# Exploring mutations in a minibinder against an archaeal protein

The target was a cytidyltransferase-like domain-containing protein from Archaea.

Target sequence: MTIPATIEGRVGTIARFKPLHMGAQLMLETICSQAGEVIIGIGSSNKYDVRNPFTAEETEEMIRRALSGYDNYSVVHVPDFAHLGPEYQDGQAWRKNVLRLFGELDYFIVENGYVKKLLEEDYKIARPSSLIPKESQIMVSGTMVRVEMAKNGDWKSLVSKEVADYLTEPGKAGSYENLVDRFRKEFGLETLASMATEGIYARDAETEYRRTLV

Starting minibinder sequence: MITEKEFLKFVEDGYPLYERLAEKGEFEFDAEFPADLYIAIAFATLKVADENKLSKKETKEFAKKVYKKAQKLYDEGGDFSEIEKIVLEVKK

Co-folded model of the target and the binder:
Amino acid sequence: MTIPATIEGRVGTIARFKPLHMGAQLMLETICSQAGEVIIGIGSSNKYDVRNPFTAEETEEMIRRALSGYDNYSVVHVPDFAHLGPEYQDGQAWRKNVLRLFGELDYFIVENGYVKKLLEEDYKIARPSSLIPKESQIMVSGTMVRVEMAKNGDWKSLVSKEVADYLTEPGKAGSYENLVDRFRKEFGLETLASMATEGIYARDAETEYRRTLV
Amino acid sequence: MITEKEFLKFVEDGYPLYERLAEKGEFEFDAEFPADLYIAIAFATLKVADENKLSKKETKEFAKKVYKKAQKLYDEGGDFSEIEKIVLEVKK
Repeated sequence: MTIPATIEGRVGTIARFKPLHMGAQLMLETICSQAGEVIIGIGSSNKYDVRNPFTAEETEEMIRRALSGYDNYSVVHVPDFAHLGPEYQDGQAWRKNVLRLFGELDYFIVENGYVKKLLEEDYKIARPSSLIPKESQIMVSGTMVRVEMAKNGDWKSLVSKEVADYLTEPGKAGSYENLVDRFRKEFGLETLASMATEGIYARDAETEYRRTLV
Repeated sequence: MITEKEFLKFVEDGYPLYERLAEKGEFEFDAEFPADLYIAIAFATLKVADENKLSKKETKEFAKKVYKKAQKLYDEGGDFSEIEKIVLEVKK
């Protein structure tokens, strides 16, 4: 039996959470149960594509329903910048915006090596895998859920009841249905994933970022 | 971490999604949670297997080798910023 690390203080994390699956939910519950304050960043908040089929607002609602037993967290939306041009692809605009949104933290929780390298000079990094005993880790990802949803398969077993209820409520997951139907209608099912990298952006991240730098 | 059985299941189940991604030669691999890391590794495995024209049976055997290397690197706290390079080193 491995002894997981524990955390305390003011803690931040970023993931897409699209949708919030059981693996991510366990991580969020773990940090909310240990830290004094948690800042949850919804990544790629300005993307709309197969890999980002929910708005940041829809995603935030799923998180708030799933974490209804906790009151020590807040949610921020973290847009992507790389689509704006080559000068944004070194991640520095993204990093600066993260620093502004999260402030000072005792820990930043991230598994992603790229994000770790961008933020490790600014924050103390901890991995979700170090906080959850190996035997308790839940083997679910957003990709698995989205693939099962696209196949009309057993996606409900990969998310919590609260998230499944949200996703099946009439009018709540409309962004996903609209996206999938449009792609299936225009490009056929087998090309759906190939369009994901060029997503439709709902907002100009640079304009939004510059408006908030003051 | 995931088990070898779970990893191999994703390699098998992820083939249709890989085919759709491969059409444009564009892969976005990110790892937000432990499962995501191995899913990204599974997609890289499928890409390398396809480039080397491996059968499905050969791909499964290749994936077992990839899993062992990835698990060892993960247990050692290693760097996964270049996932495809890790997979290529297994293929040799």

All structures and binding effects described here were predicted from computer-generated interfaces, not measured.

## Round 1

Lys24→Ser + Ala35→Lys altered the binder's first and second helices. The starting design could not be placed reliably on the target, so neither old residue had known partners.

The pair was likely, relative to the parent sequence, detrimental to binding. The variant's placement was also uncertain, leaving no contacts to explain the decline, and the starting design remained the parent.

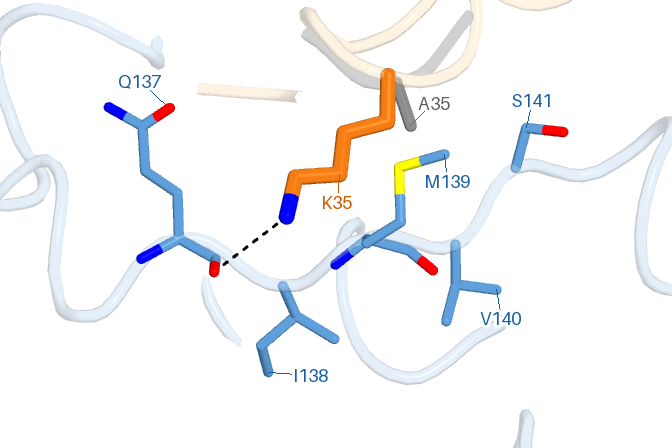
Ala35→Lys near target residues Gln137 to Ser141, with the old side chain in gray, the new one in orange and the target's residues in blue. The close-ups each come from a single predicted structure, whose polar contacts are dashed; the text goes by what most predictions agree on, which may be fewer bonds.

## Round 2

Glu23→Ser + Glu26→Leu removed negative charges from the binder's first helix and the loop after it. Neither glutamate had an assignable contact.

Introducing these mutations left the predicted affinity about the same. The binder still lacked a dependable position on the target, and the parent was retained.

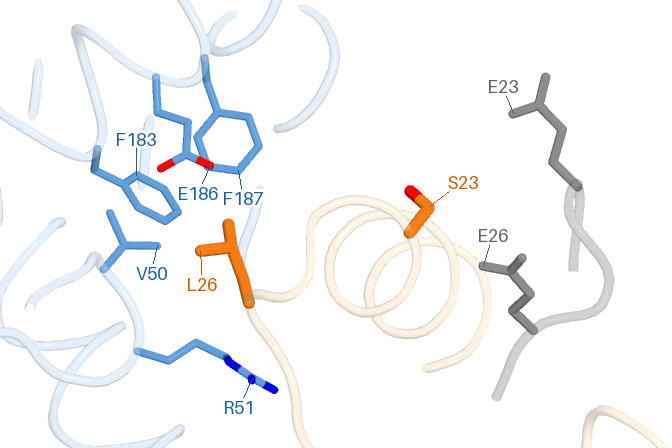
Glu23→Ser + Glu26→Leu near target Val50, Arg51, Phe183, Glu186 and Phe187, with the old binder laid onto the new pose.

## Round 3

Lys24→Arg + Pro34→Val kept a positive charge in the first helix and replaced a rigid loop residue. The partners of both old residues were unknown.

Under this variant, interaction with the target was predicted to be disfavoured. No trustworthy arrangement emerged to show why, and both mutations were dropped.

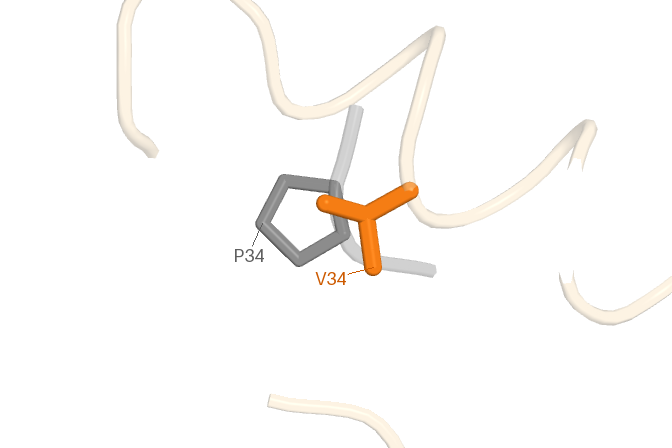
Pro34→Val, with the old binder laid onto the new pose and no target residue close enough to draw.

## Round 4

Arg20→Ser + Lys24→Met replaced positively charged residues one turn apart in the first helix, again without established contacts.

The pair was likely beneficial for binding, and the variant became the parent sequence. The binder now adopted a defined pose, with Ser20 hydrogen-bonded to target Lys151 and Met24 resting against target Leu192. Removing positive charge near a target lysine may have eased repulsion, while methionine offered a flexible, nonpolar partner for leucine. This round alone could not separate the two effects.

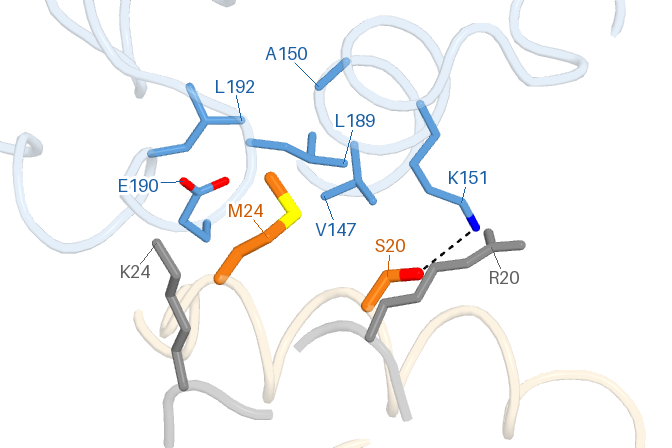
Arg20→Ser + Lys24→Met near target Val147, Ala150, Lys151 and Leu192, with the old binder laid onto the new pose.

## Round 5

Ile2→Asp + Phe29→Trp changed two binder loop positions. Ile2 lay against target Met139, whereas Phe29 had no persistent partner.

Introducing the pair decreased the predicted affinity. Neither new residue engaged the target consistently, although binder Leu21 gained contact with target Thr143 and binder Asp79 formed a salt bridge with target Lys117. Losing the nonpolar contact with Met139 plausibly outweighed those gains, but the larger ring at position 29 could also have contributed. The parent stayed.

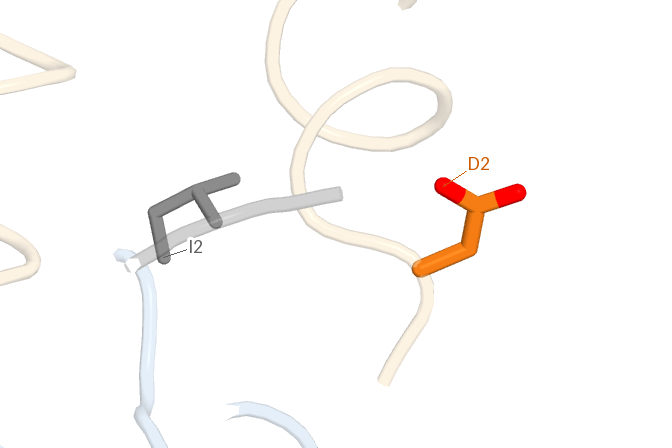
Ile2→Asp, with the old binder laid onto the new pose and no target residue near enough to show.

## Round 6

Met1→Phe + Phe29→Trp enlarged the same loop ring and made the binder's first residue aromatic. Met1 had leaned on target Lys134, while Phe29 had no regular contact.

Under this variant, the modelled interaction was disfavoured, and the pose became uncertain. Trp29 had now appeared in two weaker predictions, but always with another mutation, so its own effect was unresolved. Neither change was kept.

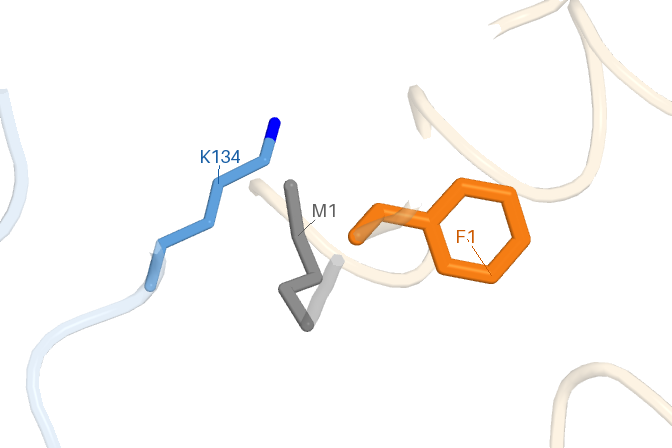
Met1→Phe beside target Lys134.

## Round 7

Met24→Lys restored the original residue in the first helix while keeping Ser20. The methionine had touched target Leu192.

This mutation was likely detrimental to binding, and the binder could no longer be placed reliably. As a single change, it showed that Met24 mattered and that Ser20 alone did not sustain the gain of round 4. A positive charge probably suited the nonpolar surface near target Lys151 poorly. Met24 was retained.

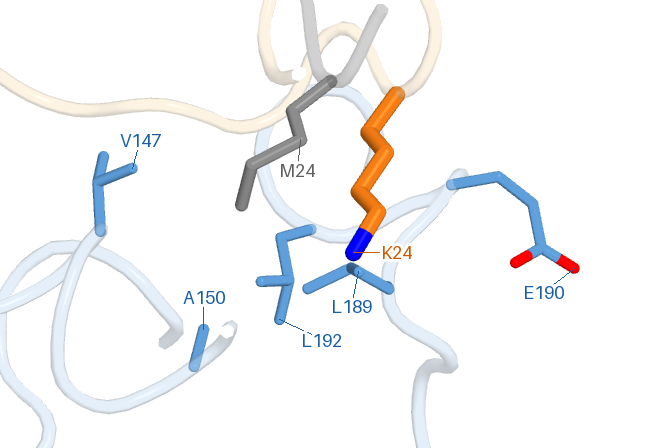
Met24→Lys near target Val147, Ala150, Leu189 and Leu192, with the variant laid onto the earlier design's pose.

## Round 8

Gly25→Ala + Asp30→Thr fell in the loop between the binder's first two helices. Gly25 had no lasting target contact. Asp30 formed salt bridges with target Arg16 and Arg146 and hydrogen bonds with target Thr143 and the backbone of Gly142 and Thr143.

Introducing the pair sharply decreased the predicted affinity, and no dependable pose remained. Threonine lacks the carboxylate that could both pair with arginines and accept backbone hydrogen bonds, which offered a plausible explanation. However, alanine might also have restricted a turn that needed glycine. The parent was unchanged.

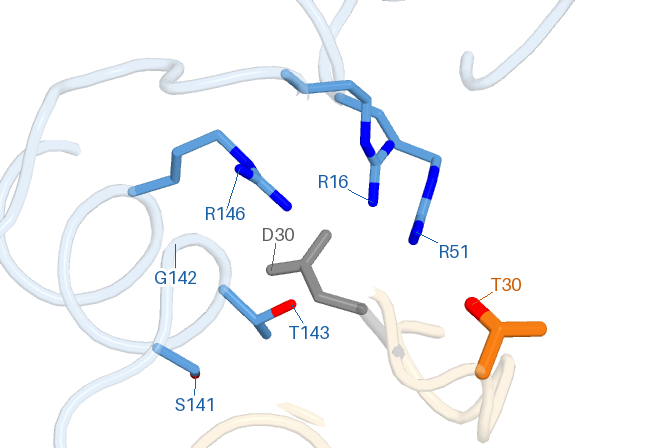
Asp30→Thr near target Arg16, Gly142, Thr143 and Arg146, with the variant laid onto the earlier design's pose.

## Round 9

Glu26→Ile + Glu32→Asp changed the same loop. Glu26 formed a salt bridge with target Arg51. Glu32 lay against target Ala15 and Arg16, making both a salt bridge and a hydrogen bond to the backbone of Arg16.

The pair was likely neutral for binding. Ile26 met target Val50, while Asp32 kept the Ala15 contact and the backbone hydrogen bond but lost the salt bridge. Either the lost charge pairs contributed little or the new nonpolar contact compensated for them. The mutations were not carried forward.

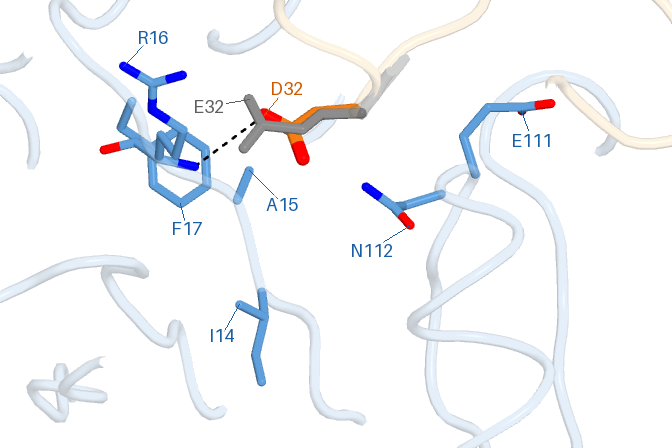
Glu32→Asp near target Ala15, Arg16, Phe17, Glu111 and Asn112.

## Round 10

Met24→Lys + Ile39→Tyr altered the first and second helices. Met24 contacted target Leu192, and Ile39 nestled among target Met139, Val140, Ser141 and Met144.

Under this variant, interaction with the target was predicted to be disfavoured, and the binder's placement became doubtful. Tyrosine may have been too bulky for the site, but Lys24 alone had already caused a decline, so little could be concluded about Tyr39. The parent stayed.

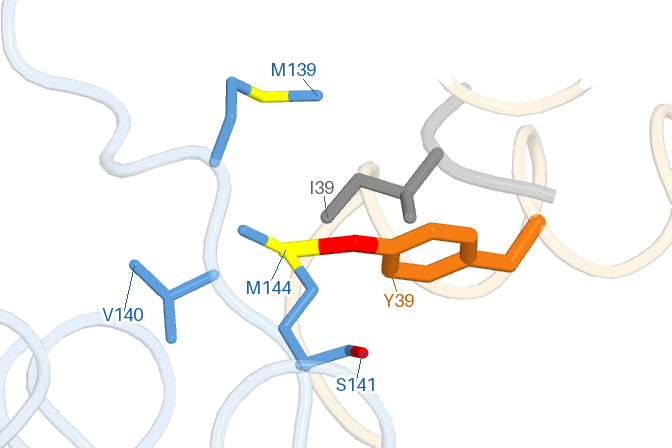
Ile39→Tyr beside target Met139, Val140, Ser141 and Met144.

## Round 11

Phe33→Asp + Pro34→Glu put acidic residues just before the second helix. Phe33 occupied a pocket formed by target Ala15, Phe17, His21, Ala24 and Met27. Pro34 rested against target Pro128, Ser129 and Gln137.

The pair was likely highly detrimental to binding, with no reliable pose surviving. A small, charged aspartate would be expected to fill a largely hydrophobic pocket poorly, and losing proline may have loosened the loop as well. Both mutations were discarded.

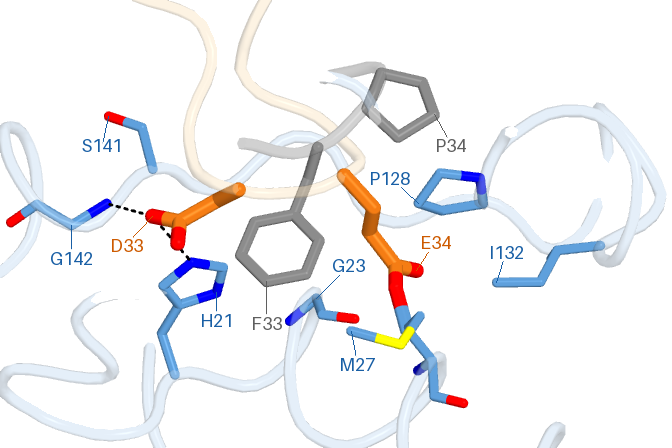
Phe33→Asp + Pro34→Glu near target His21, Gly23, Met27, Pro128 and Ile132.

## Round 12

Met1→Lys + Glu32→Ile changed the binder's amino terminus and its central loop. Met1 touched target Lys134, while Glu32 contacted target Ala15 and bonded to both the side chain and backbone of target Arg16.

Introducing these mutations greatly decreased the predicted affinity and left the pose unresolved. Unlike the aspartate of round 9, isoleucine had no side-chain oxygen to accept a backbone hydrogen bond. Binder Lys1 might also have been repelled by target Lys134. The parent was kept.

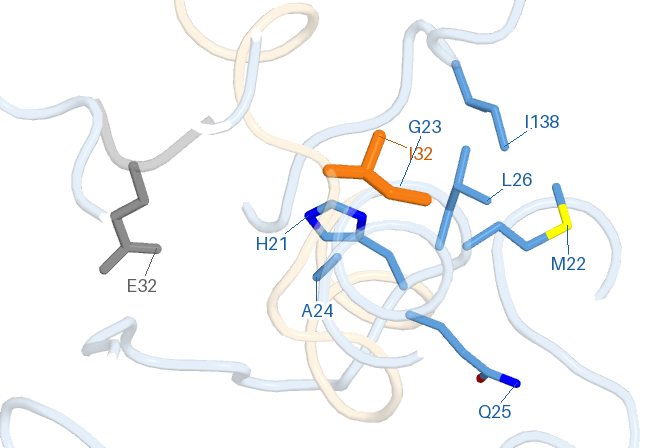
Glu32→Ile near target residues His21 to Leu26 and Ile138, with the variant laid onto the earlier design's pose.

## Round 13

Glu28→Gln + Glu32→Tyr neutralised two loop acids. Glu28 lay along target Arg51, forming a salt bridge and a hydrogen bond through its own backbone. Glu32 engaged target Ala15 and Arg16.

Under this variant, the computed interaction was disfavoured, and the binder had no well-defined placement. Removing negative charge from a loop facing target arginines was a plausible cause, although tyrosine's bulk could also have interfered. Neither mutation was adopted.

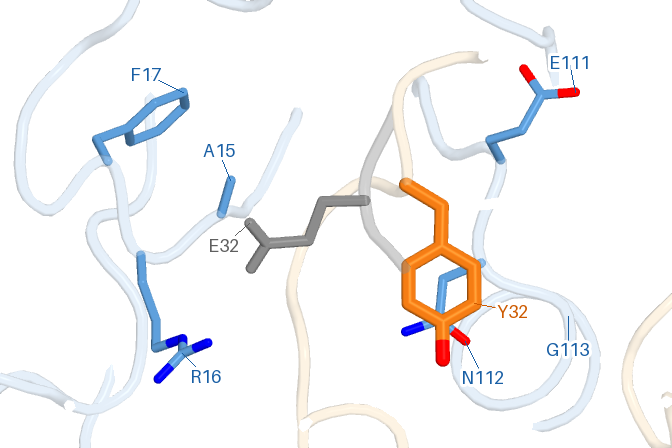
Glu32→Tyr near target Ala15, Arg16, Phe17, Glu111 and Asn112.

## Round 14

Glu28→Lys + Phe33→Asp reversed one loop charge and introduced another. Glu28 paired with target Arg51, and Phe33 filled the pocket around target Phe17 and Met27.

The pair was likely, relative to the parent sequence, strongly detrimental to binding, and the pose again became unreliable. Both variants containing Asp33 had suffered large predicted losses, consistent with a need to fill that pocket. Repulsion between binder Lys28 and target Arg51 could also have contributed. The parent remained.

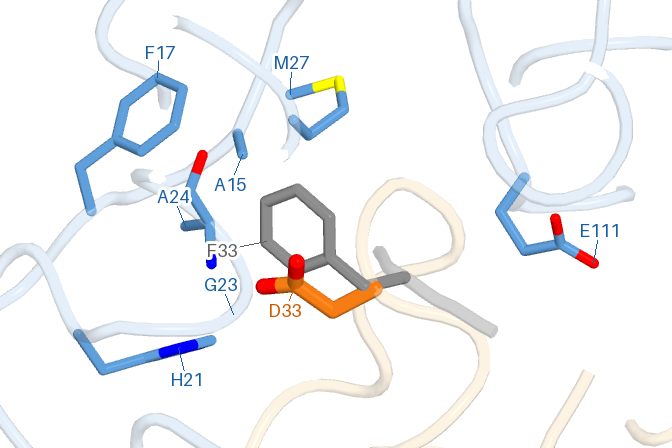
Phe33→Asp near target Ala15, Phe17, His21, Ala24 and Met27, with the variant laid onto the earlier design's pose.

## Round 15

Leu17→Arg + Ala31→Ile changed the first helix and the central loop. Leu17 contacted target Met144 and Val147, and the backbone of Ala31 hydrogen-bonded to target Asn112.

Introducing the pair greatly increased the predicted affinity, making this variant the parent sequence. Arg17 lay against target Glu148 and Leu158, formed salt bridges with target Glu148 and Asp154, and hydrogen-bonded to the Asp154 backbone. Ile31 kept the backbone bond to Asn112.

Elsewhere, binder Ser20 gained a hydrogen bond to target Glu148, binder Glu23 paired with target Lys151, and binder Glu26 touched target Val147. Binder Glu32 lost its salt bridge with target Arg16, and binder Tyr74 no longer rested against target Ser129. Arginine's reach into an acidic patch offered the clearest explanation for the gain, but neither mutation was tested alone.

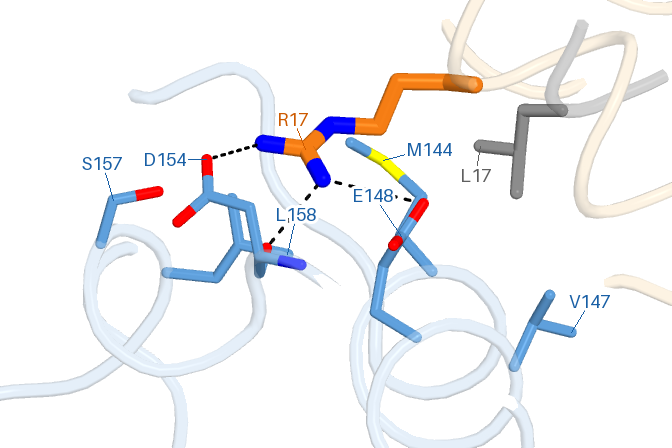
Leu17→Arg near target Met144, Val147, Glu148, Asp154 and Leu158.

## Round 16

Tyr38→Pro replaced a residue early in the second helix that only grazed target Met139.

Under this variant, interaction with the target was predicted to be favoured, and it became the parent sequence. Pro38 made fuller contact with Met139. Proline often disrupts helices but is better tolerated near their start, and its compact, nonpolar ring may have fitted against the methionine more readily than tyrosine did.

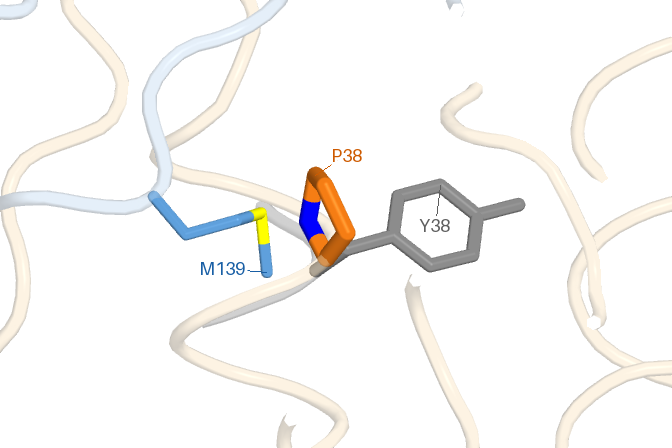
Tyr38→Pro beside target Met139.

## Round 17

Ile39→Leu exchanged one isomer for another in the second helix. Ile39 touched target Met139, Val140, Ser141 and Met144.

This mutation was likely highly detrimental to binding. Of those contacts, Leu39 kept only Met144. Binder Met24 also lost contact with target Lys151, although binder Glu32 regained its salt bridge with target Arg16. Isoleucine branches closer to the backbone than leucine does, and that shape apparently mattered more here than hydrophobicity alone. Ile39 was retained.

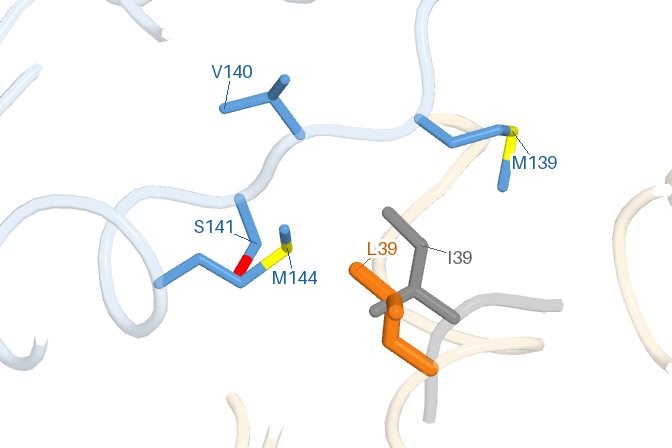
Ile39→Leu beside target Met139, Val140, Ser141 and Met144.

## The final design

The best design came from round 16 and carried Leu17→Arg + Arg20→Ser + Lys24→Met + Ala31→Ile + Tyr38→Pro. It was predicted to bind far better than the starting design, with a confidently modelled interface.

Final sequence: MITEKEFLKFVEDGYPRYESLAEMGEFEFDIEFPADLPIAIAFATLKVADENKLSKKETKEFAKKVYKKAQKLYDEGGDFSEIEKIVLEVKK

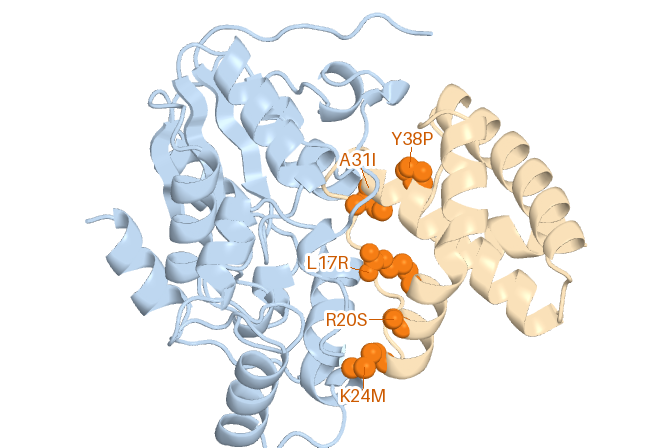
The whole final complex, with the target in pale blue, the binder in pale orange and side chains that differ from the start as orange spheres.

## What this target wants from a binder

The predictions favoured close nonpolar contact with the target surface from Met139 to Met144. Binder Ile39 and Pro38, each supported by a single-mutation comparison, met this surface alongside Ile2, Phe10, Ala35 and Phe43. Shape mattered, since even leucine at position 39 caused a large predicted loss.

In the binder's first helix, the predictions favoured methionine over lysine at position 24, which finally lay against target Val147 and Lys151. The best model also placed binder Arg17 at target Glu148 and Asp154, binder Ser20 at target Glu148, and binder Glu23 at target Lys151.

For the binder's central loop, the evidence came from paired mutations and was less specific. It favoured keeping Phe33 in the hydrophobic pocket, Pro34 beside target Pro128, and acidic Glu28 and Asp30 facing target Arg51 and Arg16, respectively. Position 32 accepted glutamate or aspartate, both able to hydrogen-bond to the target's Arg16 backbone, while position 26 tolerated isoleucine. The predictions argued against putting charge in the Phe33 pocket, removing the acids at positions 28, 30 and 32, or assuming that similar hydrophobic side chains were interchangeable.